# Design review: an antibody Fv against a Profftella acyl carrier protein

The target is the acyl carrier protein (PedN-like protein) from Profftella.

Target sequence: MTKNNIFNVIKKNILDTLPKISPHIISYEKKLVDLGANSVDRIEIIIMSMKDLNIKIPLLNFSKVSTIEDLINVFFAKLN

Starting Fv, with heavy and light chains each numbered sequentially: VH: QVQLQQSGAELVKPGASVKLSCKASGYTSTFRMIYWVKQRPGQGLEWIGEINTNSDKTNFNEKFKSKATLTVDKSSSTAYMQLSSLTSEDSAVYYCTRGFIMAYWGQGTLVTVSA VL: DIQMTQSPASLSVSVGETVTITCRASENIGGYFAWYQQKQGKSPQLLVYAASNLRDGVPSRFSGSGSGTQYSLKINSLQSEDFGSYYCQHNYTSTVTFGGGTKLEIK

A model of the two together, with the target as the first chain:
């Protein structure tokens, strides 16, 4: 599983949760809060992305996640 | 912004079947979990099962596997639950809820099974 | 299946008191834990997700805590609108389980 594949899973779930945002503003350096995600939206995106990747990570492990790249790195470490 | 509108109350006879609906508005996603929850009068909440609206995959509480059938019509953003072989134990309010953390709930549908 | 043991089953309390409701999971559930409030005649509403995060709009007098198998909901300085039923829930495995509920009544 590449980081770009993980990014595409996250991007799909961002668009599913926040349907008003344009796909082209979603990038590695973006914060979910800056895309308009409230706290419920954030955890929903994280959990659905884990389900799509078929992984399970304790939710506390995401407490320091800020950017999409931070989220990618947490998933990548679990998958590799 | 997501709202779940459930179908109206049902009064049905034992042995019959009923099909309940849950229409999502503000929903444009190709992927979301819909959960169904039972609550008998004066009782707690009981998970029936779930359906993934993108894949149509279902998962059930074992207690309800032979009782409930879950389907989705993605074009109308409507989830359905059919309850079969109704008995008085099936008299309850049935909720649909959306999302893994169940942040959005329908208003509930009262089903009354009466001879 | 993971069992959720919620206590107490009911409480009779006065406005202004502090209330704690507890929930024990039969296994470690990794913080995949939520609290719901249900007022008489209404649908359940999410209060706390991921053990300790308040849903937007939930008053700060509510707080969730816990990890592993032990979780709590605390309501400081109880208000009249807080009466109703409270349910814990896990969604850690392929099954979802609610606790038995706590009915919070005015004394």
């Amino acid at each position: 599983m590449t980081k770009n594949n993980i990014f595409n899973v996250i991007k799909k779930n961002i668009l599913d949760t926040l349907p008003k945002i344009s796909p082209h503003i979603i990038s590695y350096e973006k914060k979910l809060v800056d895309l308009g995600a409230n706290s419920v939206d954030r955890i929903e995106i994280i959990i659905m992305s884990m389900k799509d990747l078929n992984i399970k990570i304790p939710l506390l492990n995401f407490s320091k996640v800020s950017t999409i790249e931070d989220l990618i790195n947490v998933f990548f470490a679990k998958l590799n | 912004q997501v709202q779940l509108q459930q179908s109206g109350a049902e009064l049905v006879k034992p042995g019959a079947s009923v099909k309940l609906s849950c229409k999502a508005s503000g929903y444009t996603s190709t992927f979301r979990m819909i959960y169904w929850v039972k609550q008998r009068p004066g009782q707690g909440l009981e998970w029936i099962g779930e359906i993934n609206t993108n894949s149509d995959k279902t998962n059930f509480n074992e207690k309800f596997k032979s009782k409930a059938t879950l389907t989705v019509d993605k074009s109308s953003s409507t989830a359905y639950m059919q309850l079969s072989s109704l008995t008085s134990e099936d008299s309850a309010v049935y909720y649909c809820t959306r999302g893994f953390i169940m942040a959005y709930w329908g208003q509930g549908t009262l089903v009354t099974v009466s001879a | 299946d993971i069992q959720m043991t919620q206590s107490p089953a009911s409480l009779s309390v006065s406005v202004g008191e502090t209330v704690t409701i507890t929930c024990r999971a039969s296994e470690n559930i990794g913080g995949y834990f939520a609290w719901y409030q249900q007022k008489q005649g209404k649908s359940p509403q999410l209060l706390v997700y991921a053990a300790s995060n308040l849903r937007d709009g939930v008053p700060s007098r509510f707080s969730g805590s816990g990890s592993g198998t032990q979780y709590s909901l605390k309501i400081n300085s109880l208000q009249s609108e807080d009466f109703g039923s409270y349910y814990c829930q896990h969604n850690y495995t392929s099954t979802v389980t609610f606790g038995g509920g706590t009915k919070l009544e005015i004394k």

All structures and binding changes here are computed predictions, and none is confirmed by measurement.

## Design 1: light Y32R

Put simply, light Y32R is predicted to make this binder stick to the target far less tightly. In the starting template, light Tyr32 in CDR-L1 rests against target Met50, Lys56 and Leu59 and hydrogen-bonds to the backbone of target Ile57. Arginine reaches target Ile47 and Leu59, but it loses that bond and brings a positive charge near target Lys51.

Light Tyr49, Asp56 and Tyr92 each lose a hydrogen bond too, while heavy Asn54 gains one to target Asp16. A hydrophobic patch bordered by lysines probably suits a neutral aromatic ring better than a cation. The starting Fv remains the template.

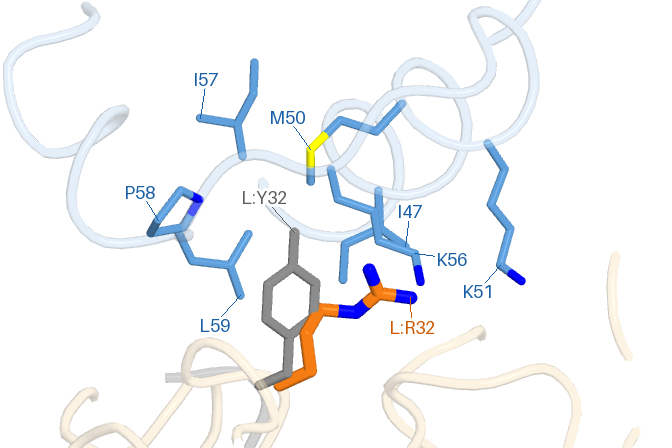
Light Y32R, with the old side chain in gray, the new one in orange and target residues, including Met50, Lys51, Ile57 and Leu59, in blue. Throughout, dashed lines are the polar contacts of just the one model drawn; the discussion ignores those that don't recur across predictions.

## Design 2: heavy I101V

The short version for heavy I101V: better predicted binding. In CDR-H3, heavy Ile101 touches target Val40 and Ile43. Valine keeps the branched, hydrophobic character with one carbon fewer, and it retains only the contact with target Ile43.

Losing a contact does not explain a gain, although the smaller side chain may let the loop settle more comfortably against the target helix. This design becomes the template.

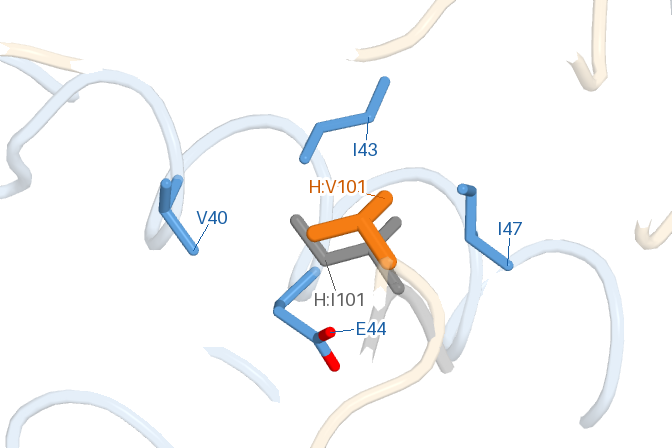
Heavy I101V beside target Val40, Ile43, Glu44 and Ile47.

## Design 3: light A50Y

When it comes to light A50Y, modelled binding to the target gets much worse. Light Ala50 in CDR-L2 sits against target Leu59, and the much larger tyrosine finds no additional partner. Elsewhere, heavy Arg32 loses a hydrogen bond to target Asn13.

One plausible reading is that the ring needs more room than this spot offers and shifts the way the Fv sits. The template keeps its alanine.

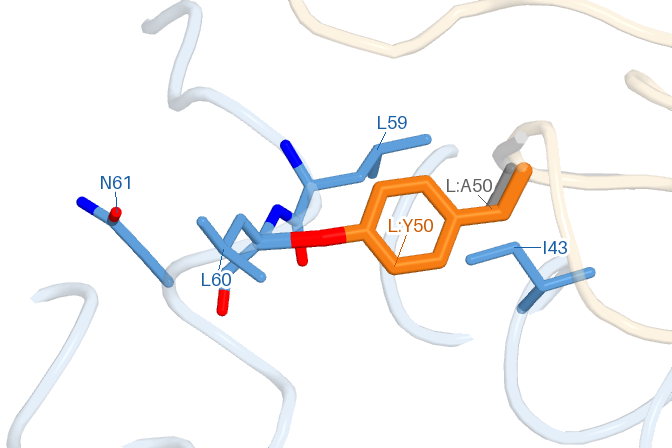
Light A50Y with target Ile43, Leu59, Leu60 and Asn61.

## Design 4: light Y49K

Within the binder, the light Y49K change leaves predicted affinity about the same. Light Tyr49, a framework residue, lies against target Ser39 and Ile43 and hydrogen-bonds to both the side chain and the backbone of that serine. Lysine keeps the packing and the side-chain bond and also reaches target Val40. The bond to the serine backbone now comes from light Asp56.

Lysine's long carbon stem and polar tip appear to cover much of what tyrosine does here. With no clear gain, the mutation is not carried forward.

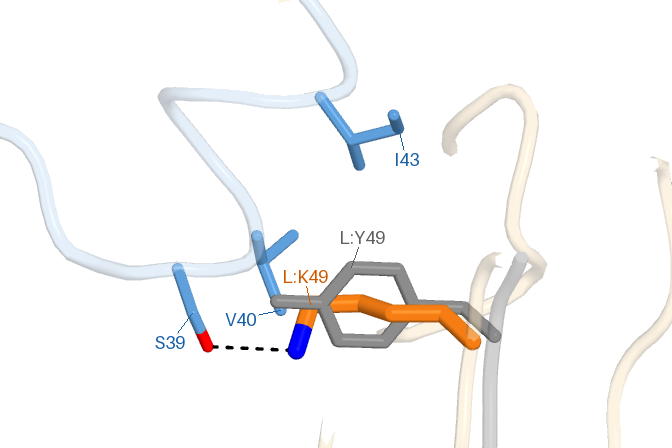
Light Y49K next to target Ser39, Val40 and Ile43.

## Design 5: heavy T30E and light D56T

Heavy T30E and light D56T together are expected to make the binder hold the target less tightly. Heavy Thr30 in CDR-H1 leans on target Asp16, and glutamate turns that contact into a close approach of two negative charges. In CDR-L2, light Asp56 hydrogen-bonds to target Ser39, which threonine only grazes.

Either the repulsion or the missing bond could account for the drop, and this design cannot separate them. Neither mutation is kept.

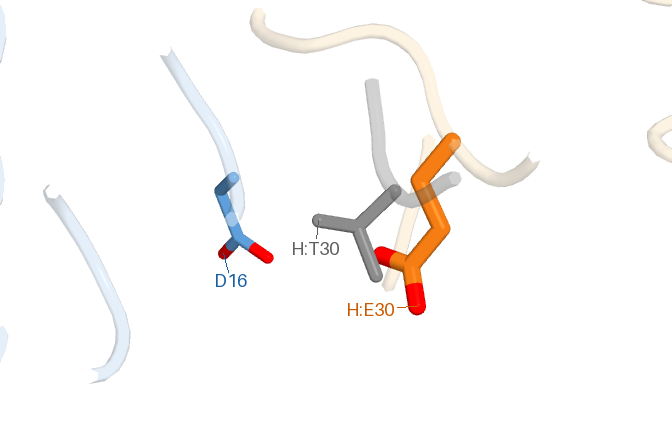
Heavy T30E beside target Asp16.

## Design 6: light Y32H and light R55N

The short version for light Y32H with light R55N: much worse computed binding. Histidine at light position 32 preserves the bond to the backbone of target Ile57 and the contact with Leu59, while trading target Lys56 for Met50. Light Arg55 in CDR-L2 only skims target Ser39 and Val40, and asparagine skims Val40 alone.

Farther away, heavy Val101 and Ala103 come off target Ile43 and Val40, and heavy Arg32 loses its bond to target Asn13. New contacts from heavy Asn54 and light Tyr49 apparently do not compensate. The pair may disturb the seating of CDR-H3, and the template is unchanged.

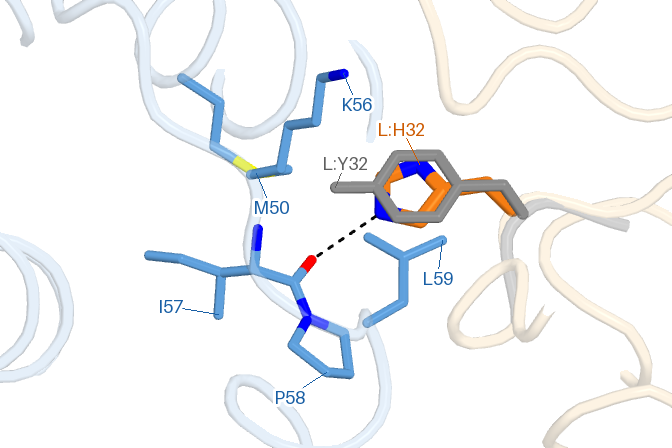
Light Y32H among target Met50, Lys56, Ile57, Pro58 and Leu59.

## Design 7: light Y49W and light A50K

With light Y49W and light A50K, predicted binding gets far worse. Tryptophan still covers target Ser39 and Ile43 but makes neither of tyrosine's hydrogen bonds to the serine, and light Asp56 loses its bond there as well. Lysine touches target Leu59, as alanine does in the template.

Enlarging two neighbors may crowd this part of the interface, on top of the lost bonds and a new charge beside a leucine. Both mutations are set aside.

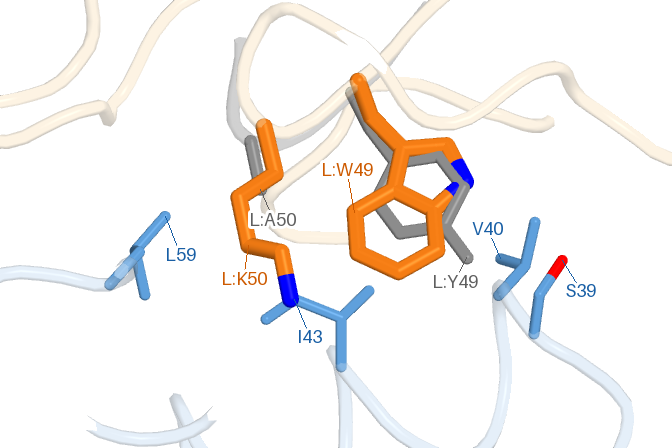
Light Y49W and A50K with target Ser39, Val40, Ile43 and Leu59.

## Design 8: light Y32R and light Y49S

Within the binder, light Y32R and light Y49S sharply decrease modelled affinity. Arginine again contacts target Ile47 and Leu59 without bonding to the Ile57 backbone. Serine at light position 49 gives up the bonds to target Ser39 and hardly reaches Val40 and Ile43.

The surroundings rearrange: light Ala50 moves from target Leu59 to Ile43, heavy Phe100 and Val101 gain contact with target Glu44, and heavy Ala103 leaves target Val40. Light Y32R is already very costly alone in design 1, so the serine's share is uncertain. The template keeps both tyrosines.

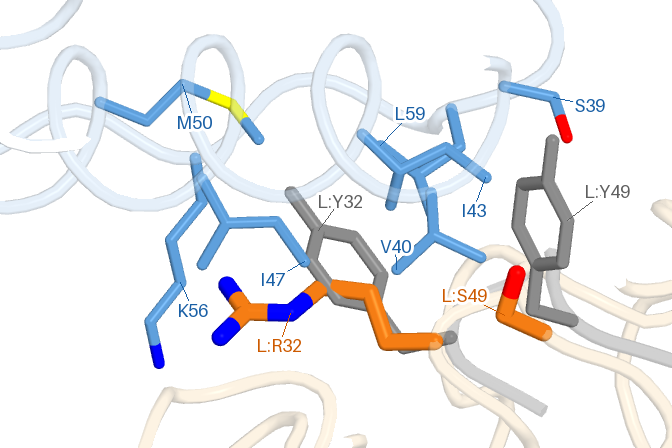
Light Y32R and Y49S with target residues including Ser39, Ile43, Ile47 and Leu59.

## Design 9: heavy F31R and light N53K

Put simply, heavy F31R and light N53K are predicted to make this binder stick more tightly. Neither original residue has a stable target contact. In CDR-H1, heavy Arg31 now forms a salt bridge with target Asp52, hydrogen-bonds to Asn13 and lies against Met48, although it also approaches the target's positive Lys12. In CDR-L2, light Lys53 bonds to the backbone of target Ser63.

Heavy Tyr27, Ser29 and Arg32 gain contacts with target Pro19, Asp16 and Glu44, respectively. Heavy Arg32 gives up its bond to target Asn13, and light Tyr49 and Asp56 lose theirs to the side chain of target Ser39. Giving two idle positions polar partners seems to outweigh these losses. Both mutations enter the template.

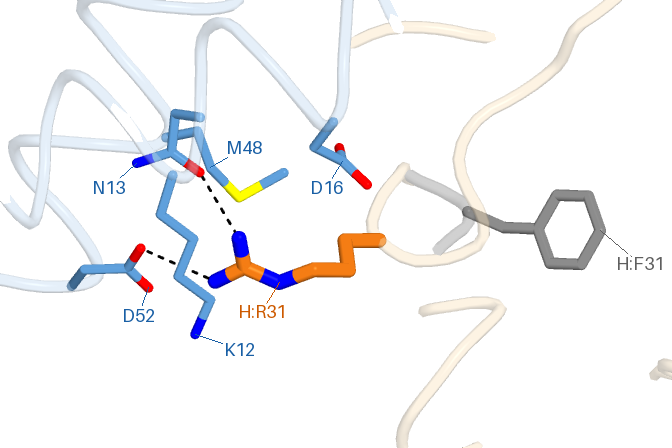
Heavy F31R among target Lys12, Asn13, Asp16, Met48 and Asp52.

## Design 10: heavy Y27T and light G30D

In short, heavy Y27T with light G30D gives better expected binding. Heavy Tyr27 in CDR-H1 touches target Pro19 and bonds to the backbone of target Asp16, whereas threonine does neither. In CDR-L1, light Asp30 keeps glycine's backbone-to-backbone bond with target Leu59 and adds contact with Pro58. Heavy Arg31 slips off target Met48.

The contacts alone do not readily explain the gain. Replacing glycine may steady the loop, but neither mutation is tested alone. The pair is carried into the template.

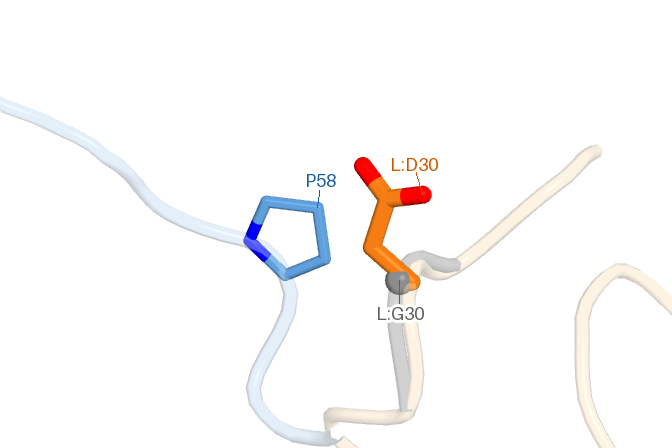
Light G30D beside target Pro58.

## Design 11: heavy R32Y and light Y49K

When it comes to heavy R32Y with light Y49K, computed binding gets worse. In this template, heavy Arg32 in CDR-H1 forms salt bridges with target Asp16 and Glu44, hydrogen-bonds to Thr17 and rests against Glu44 and Met48. Tyrosine merely brushes the methionine. Light Lys49 makes the same contacts as in design 4, while heavy Thr30 gains bonds to target Asp16 and light Arg55 leaves target Val40.

Because light Y49K is roughly neutral on an earlier template, the lost salt bridges are the likelier cause. Neither mutation is adopted.

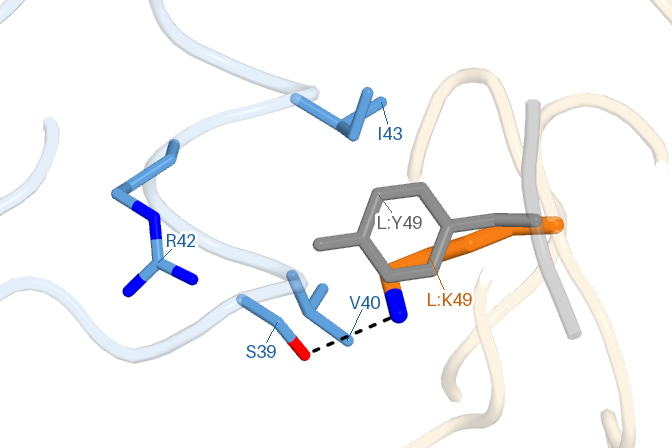
Light Y49K with target Ser39, Val40, Arg42 and Ile43.

## Design 12: heavy R32H and light R55L

Within the binder, heavy R32H and light R55L greatly decrease predicted affinity. Histidine, shorter than arginine and mostly uncharged, makes no lasting target contact, so the bridges to target Asp16 and Glu44 disappear again. Light Arg55 rests on target Val40 in the template, while leucine scarcely reaches it.

Light Asp56 also loses contacts with target Ser39, and heavy Thr30 gains a bond to target Asp16. The result fits a need for positive charge at heavy position 32, though the light mutation may contribute. The template stands.

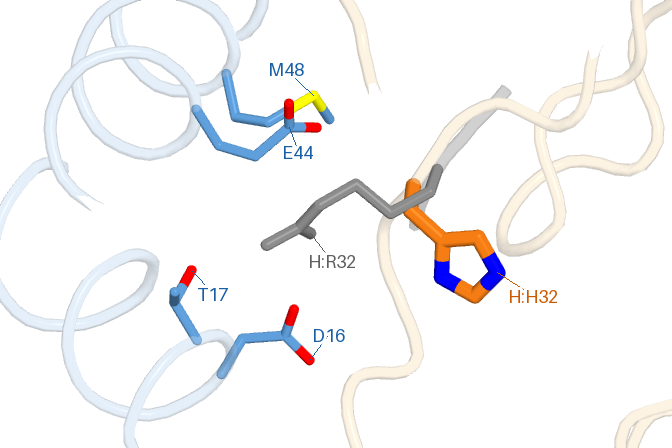
Heavy R32H with target Asp16, Thr17, Glu44 and Met48.

## Design 13: heavy G99R and heavy Y104A

Heavy G99R and heavy Y104A are modelled to make the binder stick far less tightly. Both lie in CDR-H3. Where glycine only grazes target Glu44, arginine forms salt bridges with target Asp41 and Glu44. Alanine removes the contact between heavy Tyr104 and target Val40.

Meanwhile, heavy Arg32 cedes its bridge with target Asp16 to heavy Arg31 and comes off target Met48. The loop may need glycine's small size and flexibility, the tyrosine's packing, or both, more than it needs new salt bridges. The pair is dropped.

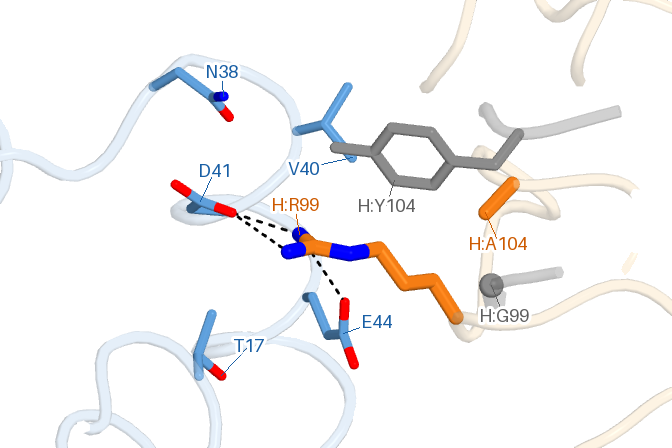
Heavy G99R and Y104A with target Thr17, Asn38, Val40, Asp41 and Glu44.

## Design 14: heavy R31E and light D56Q

The short version for heavy R31E with light D56Q: far worse predicted binding. Reversing the charge at heavy position 31 gains a salt bridge with target Lys12, but it loses the bond to target Asn13 and puts an acid beside Asp52, the former salt-bridge partner. Light Gln56 holds target Ser39 only through its own backbone.

Heavy Arg32 also loses its bridge to target Glu44, and heavy Tyr104 leaves target Val40. This largely acidic patch appears to prefer a cation despite its lysine, although the glutamine may share the blame. Neither mutation is retained.

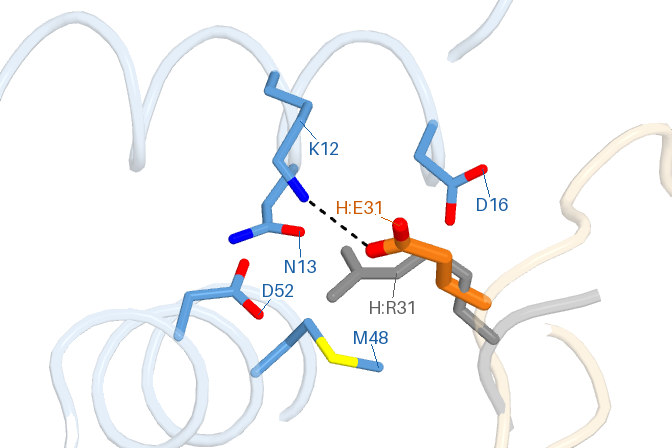
Heavy R31E among target Lys12, Asn13, Asp16, Met48 and Asp52.

## Design 15: light Y49H and light A50L

With light Y49H and light A50L, expected binding gets worse. Histidine stays against target Ser39 and Ile43 but lacks tyrosine's hydrogen bond to the serine backbone. Leucine keeps alanine's contact with target Leu59 and adds Ile43.

The extra hydrophobic contact may fail to repay the lost bond, or the leucine itself may be too bulky. The template stays as it is.

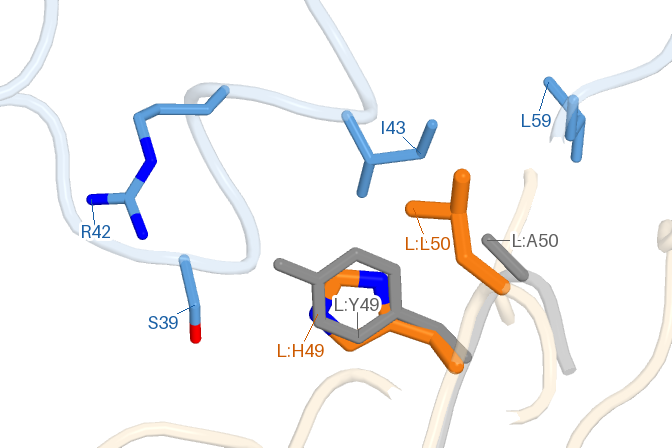
Light Y49H and A50L with target Ser39, Arg42, Ile43 and Leu59.

## The resulting Fv

Design 10 is the best overall, with far better predicted binding than the starting Fv and a confidently modelled interface. It carries heavy Y27T, F31R and I101V, together with light G30D and N53K.

Final sequence: VH: QVQLQQSGAELVKPGASVKLSCKASGTTSTRRMIYWVKQRPGQGLEWIGEINTNSDKTNFNEKFKSKATLTVDKSSSTAYMQLSSLTSEDSAVYYCTRGFVMAYWGQGTLVTVSA VL: DIQMTQSPASLSVSVGETVTITCRASENIDGYFAWYQQKQGKSPQLLVYAASKLRDGVPSRFSGSGSGTQYSLKINSLQSEDFGSYYCQHNYTSTVTFGGGTKLEIK

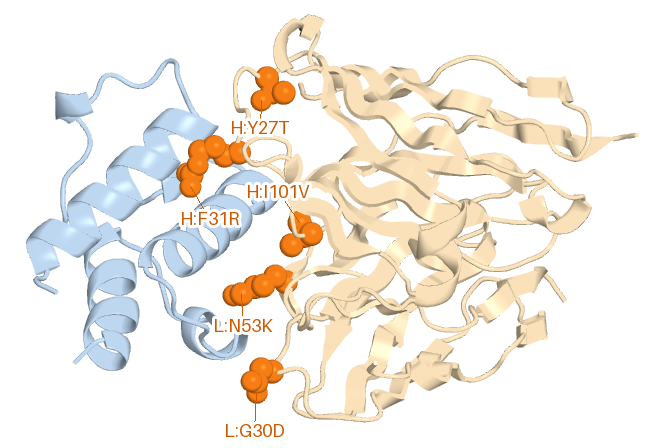
The whole final complex, with the target in pale blue, the binder in pale orange and side chains that differ from the start as orange spheres.

## What this target wants from a binder

The predictions favor long, positive side chains in CDR-H1, with heavy Arg31 facing target Asp52 and Asn13, and heavy Arg32 bridging target Asp16 and Glu44. Designs that replace heavy Arg32 or put glutamate at heavy position 30 or 31 all fare worse, though each carries a second mutation.

Along the target helix from Val40 to Lys51, they favor hydrophobic contacts from heavy Phe100, Val101, Ala103 and Tyr104. Only the preference for valine over isoleucine at heavy position 101 is isolated, and heavy Phe100 and Ala103 are never varied.

On the light chain, they favor Tyr32 against the target loop around Ile57, Asp30 beside target Pro58, and a small residue at position 50, where every larger side chain tried comes with weaker predicted binding. Light position 49 seems to need both packing on target Ile43 and a hydrogen bond to target Ser39, which tyrosine or lysine can supply.

The predictions argue against arginine at light position 32, bulk at light position 50, and trading heavy Gly99 and Tyr104 for extra salt bridges. Added charge does best at previously idle positions that can reach a polar partner while leaving the hydrophobic center in place.